Interface changes in a helical minibinder directed at Lar

The surface covered by the binder lay on the restriction alleviation protein Lar from the Pseudomonas syringae group. It consisted largely of loops, which offered both nonpolar side chains and exposed backbone groups, together with a helix near the C-terminus. The binder was a 76-residue miniprotein of three helices. All structures and effects on binding were computed with a model, and none was measured.

Target sequence: MSNTPNSTELLPCPFCGQQDAFVEQLDSDASVVICQGRVGEHAACLSRGPVGLREHEVEDQPGRNAAVREWNNRAQHATAKVVLPERRLICSYEDAGFNDCIDEVAQLNGIKL

Starting binder sequence: SNAEEYQLAFMQNNVFVPMLQQLGEDGLSKKDWQTIKKGFKIIDKALRKKEAKKAKKTMSKLMKILVKALQAKANQ

A model of the two together, with the target as the first chain:
């Protein structure tokens, strides 16, 4: 991968607790933080922060500053429990299979919709 | 961002990631992990481009993989 490694700039992941996230450039004006903390031999956490947009022309990676800031803010507020969105927005989406998956997730986690 | 973009980011971090953690190391094949990683990249790019339909379609695909794996684990 052509990602830039990060050591201590990024706070530990709120989902896996490891400090093994990195900034991935999406395109010429955006980046995102992705956690690669191991949850298995060949598996990573993959928790993500909000997409960061370029704020300054001289950033090393476009959008890095915003992506890092939003990740560190999220590290203080995230939860490890499954939380489902309201179905109203999902029901307007034409993919009925998406709603079926939401129902299955709710049943598996004991969540009433 | 708009309500759909927020909802999709919310799903990724508050549904998908906790489900991956519940599955643990043995819950998914290497092929499925690769599919999920590629799918997350597609979702990230779609959200940046405001392509909510593409992001929702990809999320549905990844959710089906995770739901199947959780059901299989629960039936052990």
């Amino acid at each position: 991968m052509s990602n830039t490694p990060n050591s201590t700039e990024l706070l530990p992941c709120p989902f896996c607790g490891q400090q093994d996230a990195f900034v991935e450039q999406l395109d010429s004006d955006a980046s995102v933080v992705i956690c690669q903390g191991r949850v298995g031999e060949h598996a990573a956490c993959l928790s993500r922060g909000p997409v960061g947009l370029r704020e300054h022309e001289v950033e090393d990676q476009p959008g890095r500053n915003a992506a890092v800031r939003e990740w560190n803010n999220r590290a203080q507020h995230a939860t490890a429990k499954v939380v489902l969105p309201e179905r109203r927005l999902i029901c307007s989406y034409e993919d009925a299979g998406f709603n079926d998956c939401i129902d299955e997730v709710a049943q598996l986690n004991g969540i009433k919709l | 961002s708009n309500a759909e973009e927020y909802q999709l980011a919310f799903m990724q971090n508050n549904v998908f990631v906790p489900m991956l953690q519940q599955l643990g190391e043995d819950g998914l094949s290497k092929k499925d992990w690769q599919t999920i990683k590629k799918g997350f990249k597609i979702i990230d790019k779609a959200l940046r481009k405001k392509e909510a339909k593409k992001a929702k379609k990809t999320m549905s695909k990844l959710m089906k993989i995770l739901v199947k794996a959780l059901q299989a684990k629960a039936n052990q």

In the starting complex, binder helix 1 lay against target Phe15 and the stretch from Ala80 to Pro85. Helix 2 contributed a salt bridge from its Asp44 to target Arg48, while helix 3 followed the target from Tyr93 to Leu108. Each variant was built on and compared with the working design, the best obtained up to that point. All changes refer to binder residues.

1. The change p.Lys30Leu + p.Ala74Gln was predicted to strengthen binding greatly. In helix 2, Lys30 had made no stable contact, whereas leucine rested against target His42, a ring that suits an uncharged partner. Near the end of helix 3, Gln74 formed a hydrogen bond to the backbone of target Leu108, which the alanine side chain could not supply. Binder Trp33 also reached target His42, binder Val17 met target Cys45, and binder Gln12 bonded to the backbone of target Leu46, although binder Asn13 left target Arg74. Neither change could be credited alone, and both entered the working design.

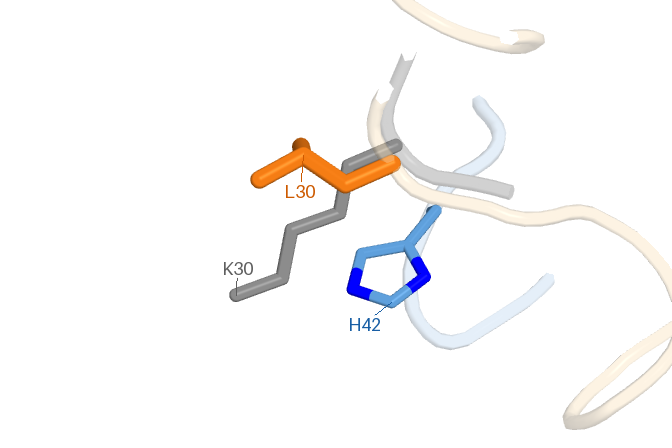
The p.Lys30Leu change beside target His42, with the old side chain in gray, the new one in orange and the target in blue. Here and below, any dashes link polar atoms that lie close in one sampled model; a bond that most other predictions lack is treated as absent in the text.

2. With p.Gln12Val + p.Lys56Glu, computed binding went down. Valine in helix 1 still touched target Arg48 but had no amide to maintain the hydrogen bond to the target Leu46 backbone. In helix 3, Lys56 had paired with target Asp95 while lying near the like-charged Arg88. Glutamate reversed this arrangement, pairing with Arg88 and facing Asp95. Because one electrostatic compromise replaced another, the lost hydrogen bond seemed the likelier cause, though it was not isolated. Both changes were discarded.

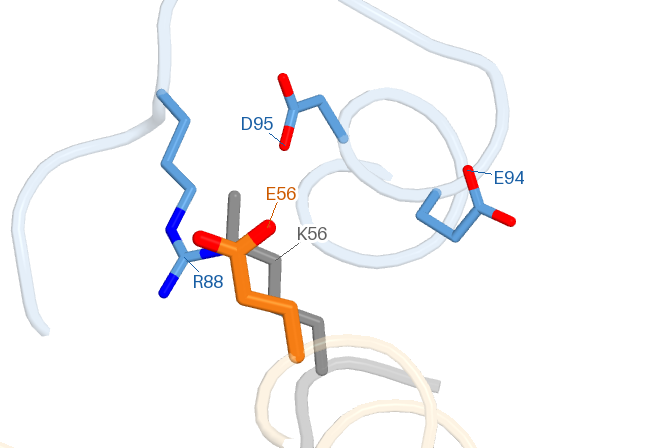
The p.Lys56Glu change with target Arg88, Glu94 and Asp95.

3. Predicted affinity decreased sharply for p.Gln12Tyr + p.Pro18Tyr, which was not kept. The variant could not be placed reliably on the target, so its contacts were unknown. In the working design, Gln12 bonded to the target Leu46 backbone, and Pro18, also in helix 1, fitted against target Ala80, Lys81 and Val82. A bulky aromatic ring may have been hard to accommodate at either site.

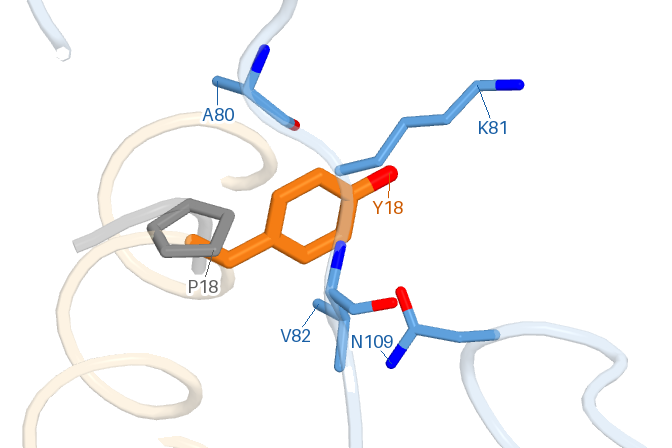
The p.Pro18Tyr change, superimposed on the earlier pose, with target Ala80, Lys81, Val82 and Asn109.

4. The variant p.Glu4Tyr + p.Leu30Lys was predicted to weaken binding severely and was set aside. No dependable model of its complex emerged. Glu4, early in helix 1, had no lasting contact to lose, whereas the return to lysine removed the leucine that had covered target His42. This was consistent with position 30 disfavoring a charged side chain, but an effect of the tyrosine could not be excluded.

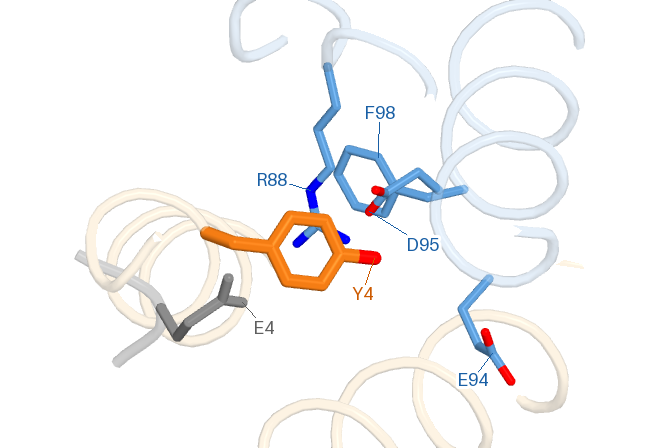
The p.Glu4Tyr change, superimposed on the earlier pose, with target Arg88, Glu94, Asp95 and Phe98.

5. Computed binding went down with p.Glu25Pro + p.Leu30Glu. Glu25, in the loop after helix 1, had shared a backbone-to-backbone hydrogen bond with target Glu41. Proline, which lacks a backbone NH and restricts loop geometry, made no persistent contact, and Glu30 gave up the packing against target His42. The binder shifted, bringing its N-terminal end to target Leu26 and Arg48 while helix 1 lost contacts with target Phe15, Cys45 and Leu46. The new contacts apparently did not compensate, and the working design was retained.

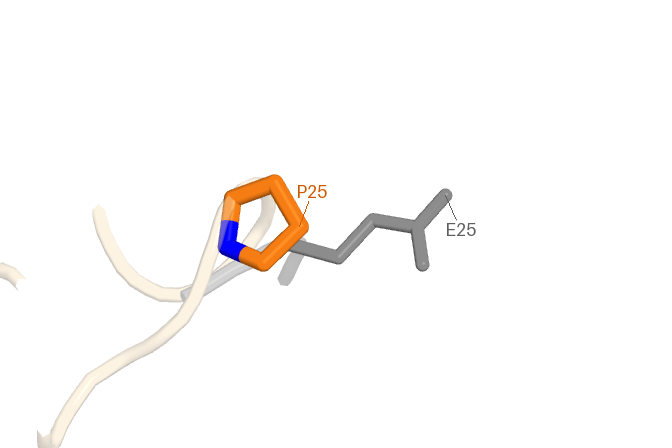
The p.Glu25Pro change, with the earlier binder superimposed on the new pose and no target residue near enough to be drawn.

6. For p.Ser29Thr + p.Val67Asn, predicted affinity decreased markedly. Loop position 29 only grazed target His42 as either serine or threonine. In helix 3, Asn67 preserved the packing of valine against target Glu104 and Leu108 and added a hydrogen bond to Glu104. These contacts did not explain the loss, and neither change was carried forward.

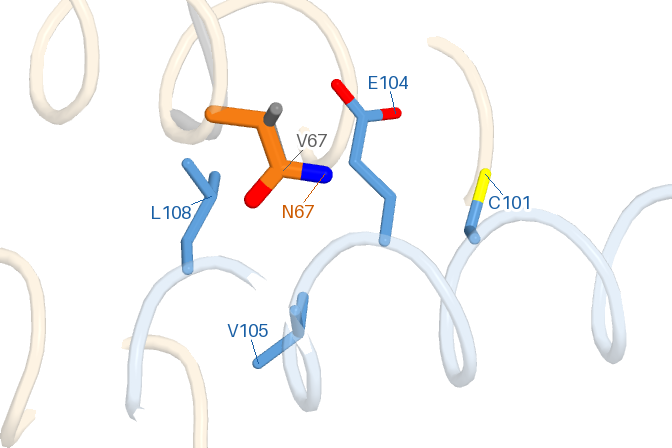
The p.Val67Asn change with target Cys101, Glu104, Val105 and Leu108.

7. The pair p.Gln21Glu + p.Leu30Glu was predicted to weaken binding and was dropped. Gln21 in helix 1 had bonded to the backbone of target Phe15 and lain against Val39 and Ala80. Glutamate, whose carboxylate cannot donate a hydrogen bond, lay against target Thr79 instead, and Glu30 again failed to engage target His42. The binder moved, its Glu5 forming a salt bridge with target Arg48 as its Gln12 lost contact with target Leu46 and Arg48. A similar shift in variant 5 suggested that the shared Glu30 contributed.

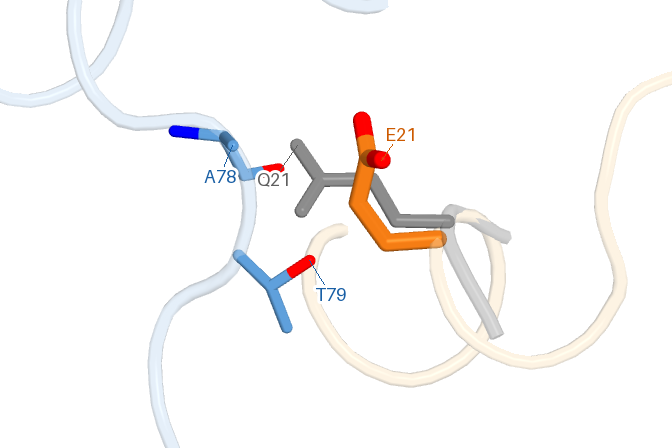
The p.Gln21Glu change with target Ala78 and Thr79, the earlier binder being superimposed on the new pose.

8. On its own, p.Ile36Lys sent computed binding steeply down and was rejected. Ile36 in helix 2 had only brushed target Leu46, yet the lysine variant had no well-defined position on the target. So marginal a contact hardly accounted for the result. The isoleucine may instead have supported the binder's own fold, or a charge may have been poorly tolerated beside this nonpolar patch.

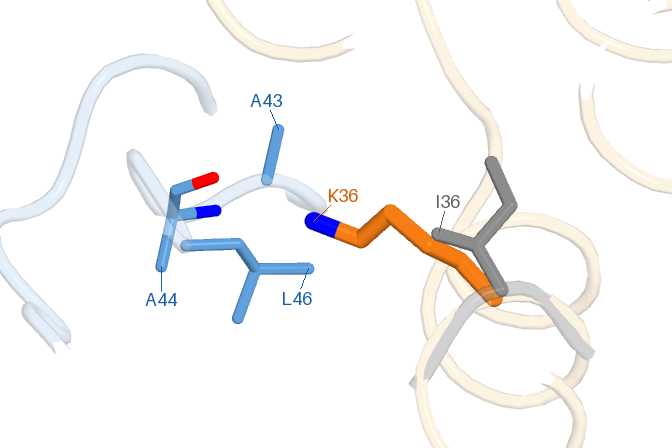
The p.Ile36Lys change, overlaid on the earlier pose, with target Ala43, Ala44 and Leu46.

9. A large decrease in predicted affinity followed p.Pro18Met + p.Trp33Val, so the working design stood. Trp33 in helix 2 had spanned target His42, Ala43, Ala44 and Leu46, an area that valine is probably too small to cover. Methionine replaced the compact proline beside target Ala80 to Val82 with a long, flexible chain. The modelled complex was too uncertain to reveal new contacts, and either change could have been responsible.

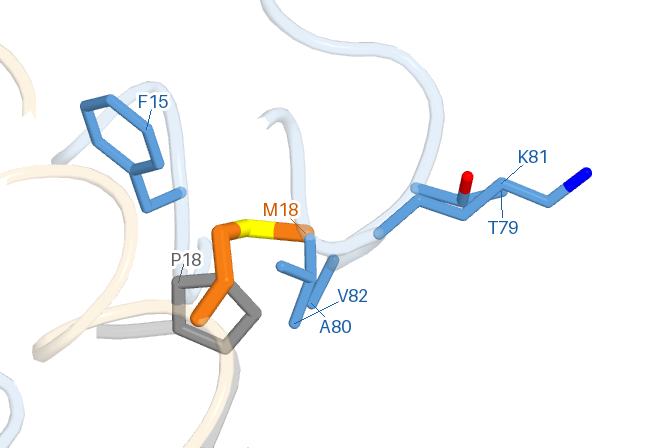
The p.Pro18Met change, overlaid on the earlier pose, with target Phe15 and Thr79 to Val82.

10. With p.Asn13Asp + p.Trp33His, predicted affinity decreased. In helix 1, Asp13 stayed against target Phe15 and gained a salt bridge with Arg74, but lost the asparagine's contact with target Ser47 and its hydrogen bond to the target Arg48 backbone. His33 still covered target Ala43, Ala44 and Leu46 and bonded to the Ala44 backbone, but no longer reached His42. The new polar interactions seemed not to repay the loss of an amide donor and a broader ring, and the variant was not adopted.

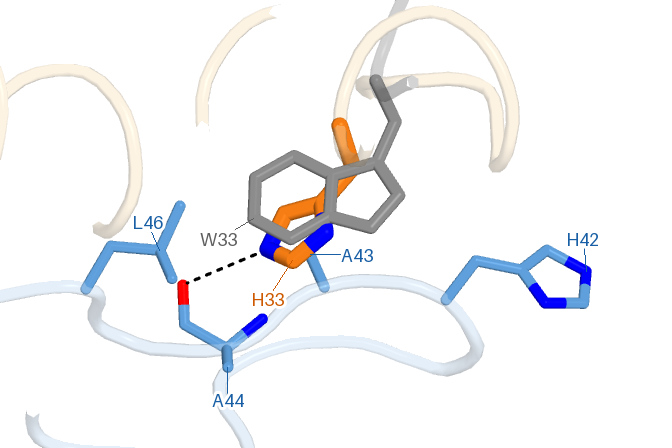
The p.Trp33His change with target His42, Ala43, Ala44 and Leu46.

11. The combination p.Gln22Asn + p.Glu25Gln was predicted to weaken binding greatly and was discarded. Gln22 in helix 1 had formed a hydrogen bond with target Asn109, which the shorter asparagine scarcely reached. Gln25 lay against target Gly40 and Glu41 but lacked the earlier backbone bond to Glu41. Two chemically conservative changes thus each removed a hydrogen bond, and either loss may have mattered.

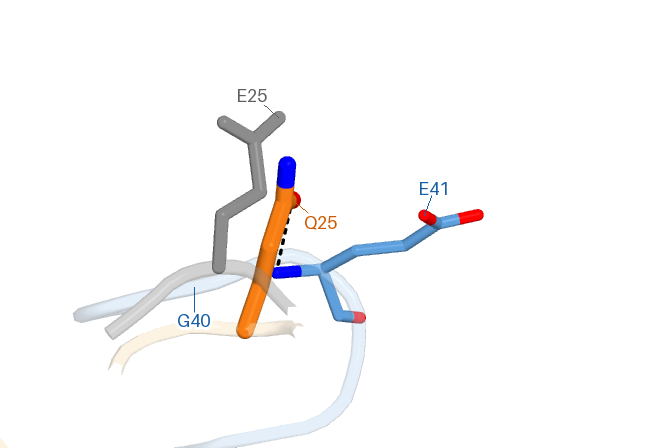
The p.Glu25Gln change with target Gly40 and Glu41.

12. Computed binding went far down for p.Pro18Val + p.Lys56Glu, and neither change was kept. No trustworthy pose showed what became of the proline's contacts with target Ala80 to Val82 or the lysine's salt bridge with target Asp95. Glu56 had accompanied a smaller loss in variant 2, while tyrosine, methionine and valine at position 18 had all accompanied large ones. This implicated the shape or backbone constraint of proline, although it had not been replaced alone.

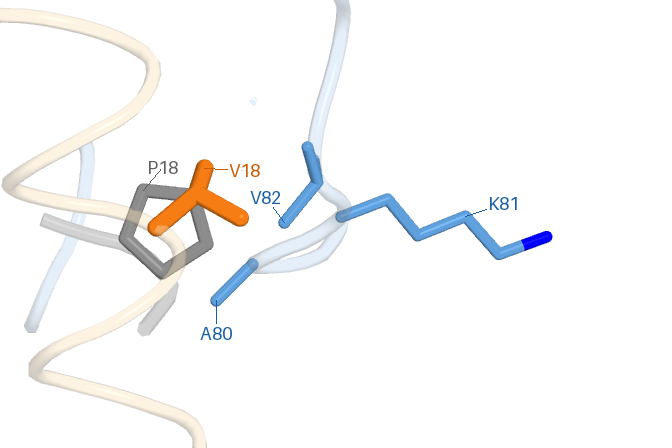
The p.Pro18Val change, superimposed on the earlier pose, with target Ala80, Lys81 and Val82.

13. The single change p.Glu25Val caused a large decrease in predicted affinity and was rejected. Valine only skimmed target Val39, and the backbone bond to target Glu41 disappeared, as did the distant bond from binder Gln74 to target Leu108. Proline, glutamine and valine had now each been accompanied by loss of the Glu41 bond. Although that bond involved main-chain atoms, the glutamate side chain may have favored the loop geometry it required.

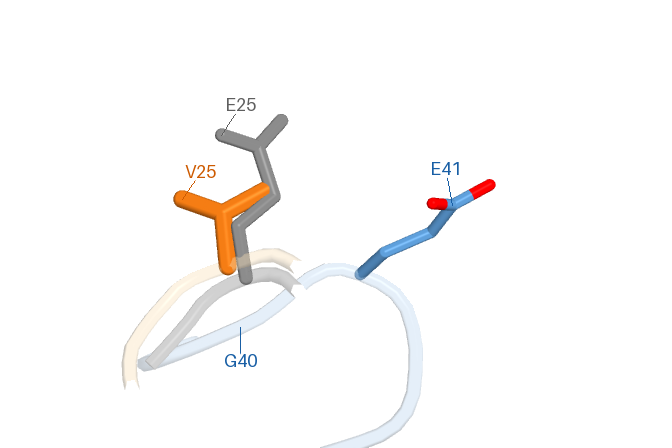
The p.Glu25Val change with target Gly40 and Glu41.

14. The single change p.Leu30His was predicted to strengthen binding and joined the working design. Histidine lay against target His42 as leucine had, and binder Leu8 gained a contact with target Arg48. A flat, largely neutral imidazole may have matched the target's ring better. This reading also fitted lysine and glutamate, both charged, neither of which had shown a stable contact there.

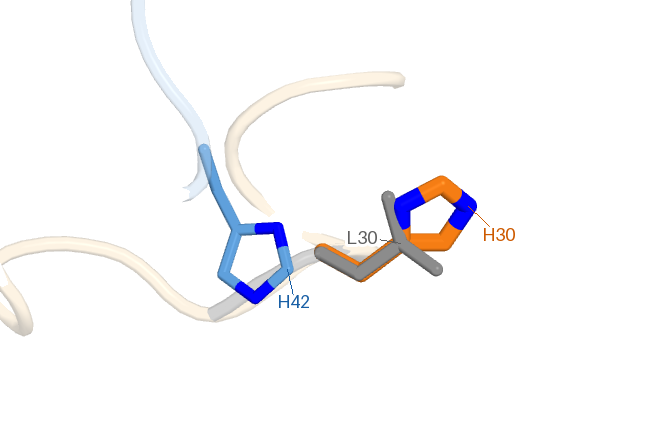
The p.Leu30His change beside target His42.

15. With p.Leu20Ile + p.Val67Lys, computed binding went up, and both changes were carried forward. Leu20 in helix 1 had packed against target Leu46, whereas isoleucine lightly touched target Val39 and Ala43 to Leu46. Lys67 relinquished the valine's contacts with target Glu104 and Leu108. The binder repositioned, bringing its Val15 onto target Val105 and its Phe40 and Asp44 against target Arg48, at the cost of contacts made by its Leu8, Met11 and Gln12. Since both changed residues lost direct packing, the gain plausibly arose from the new pose, but it could not be assigned to either.

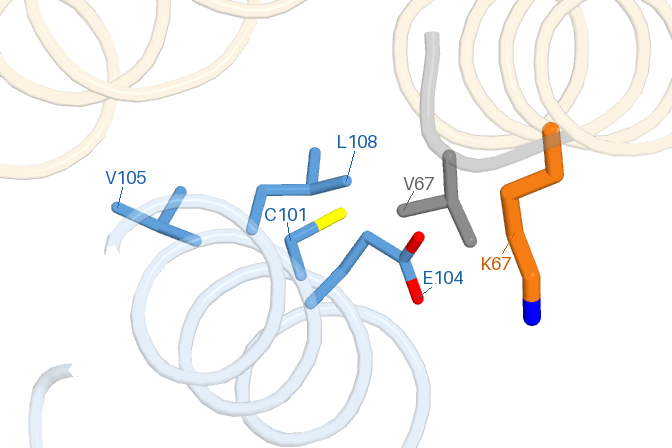
The p.Val67Lys change with target Cys101, Glu104, Val105 and Leu108.

16. Predicted affinity was essentially unchanged by p.Gln21Arg, so the working design kept glutamine. Arginine preserved the hydrogen bond to the target Phe15 backbone, and binder Asp44 gained a contact with target Leu26. Glutamine and arginine can both donate hydrogen bonds, unlike the glutamate of variant 7, which suggested that a donor was useful here and that a positive charge added little.

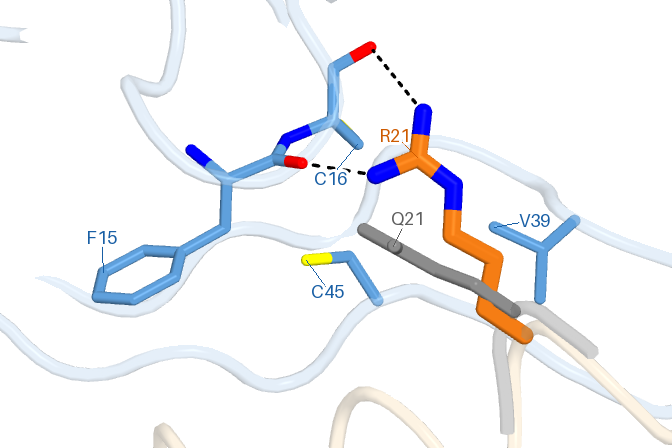
The p.Gln21Arg change with target Phe15, Cys16, Val39 and Cys45.

The best design overall was variant 15, which differed from the start by p.Leu20Ile + p.Lys30His + p.Val67Lys + p.Ala74Gln. Its predicted binding was far stronger than that of the starting design, and its interface was modelled with confidence.

Final binder sequence: SNAEEYQLAFMQNNVFVPMIQQLGEDGLSHKDWQTIKKGFKIIDKALRKKEAKKAKKTMSKLMKILKKALQAKQNQ

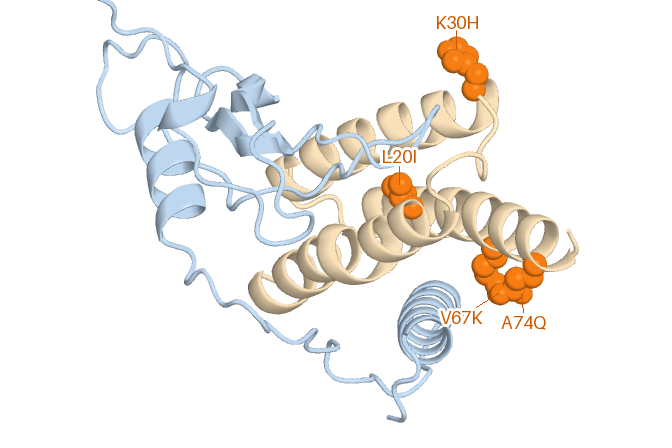
The final complex, with the target in pale blue, the binder in pale orange and the side chains that differ from the start as orange spheres.

Taken together, the predictions favored a binder that gripped the target loop from Glu41 to Arg48. Helix 2 carried much of this interface, with histidine or, less well, leucine at position 30 against target His42 and a broad tryptophan ring at 33 across target His42, Ala43, Ala44 and Leu46. Binder Lys37 and Phe40 also covered target Leu46. Complementary charges paired binder Asp44 with target Arg48, and binder Arg48 with target Asp27. The target's exposed backbone was served by side-chain donors at binder positions 13 and 21 and by a binder loop retaining Glu25, while binder Val15, Val17 and Met63 supplied nonpolar contacts to target Val105, Cys45 and Cys101, respectively.

The predictions most directly disfavored valine at binder position 25 and lysine at 36. Evidence from paired changes also argued against a charged residue at 30, a smaller residue at 33, carboxylates at 13 and 21, and replacement of Pro18, even though that proline was not among the final contacts. Position 67 gave no simple rule. An added salt bridge or hydrogen bond was not in itself a sign of stronger predicted binding.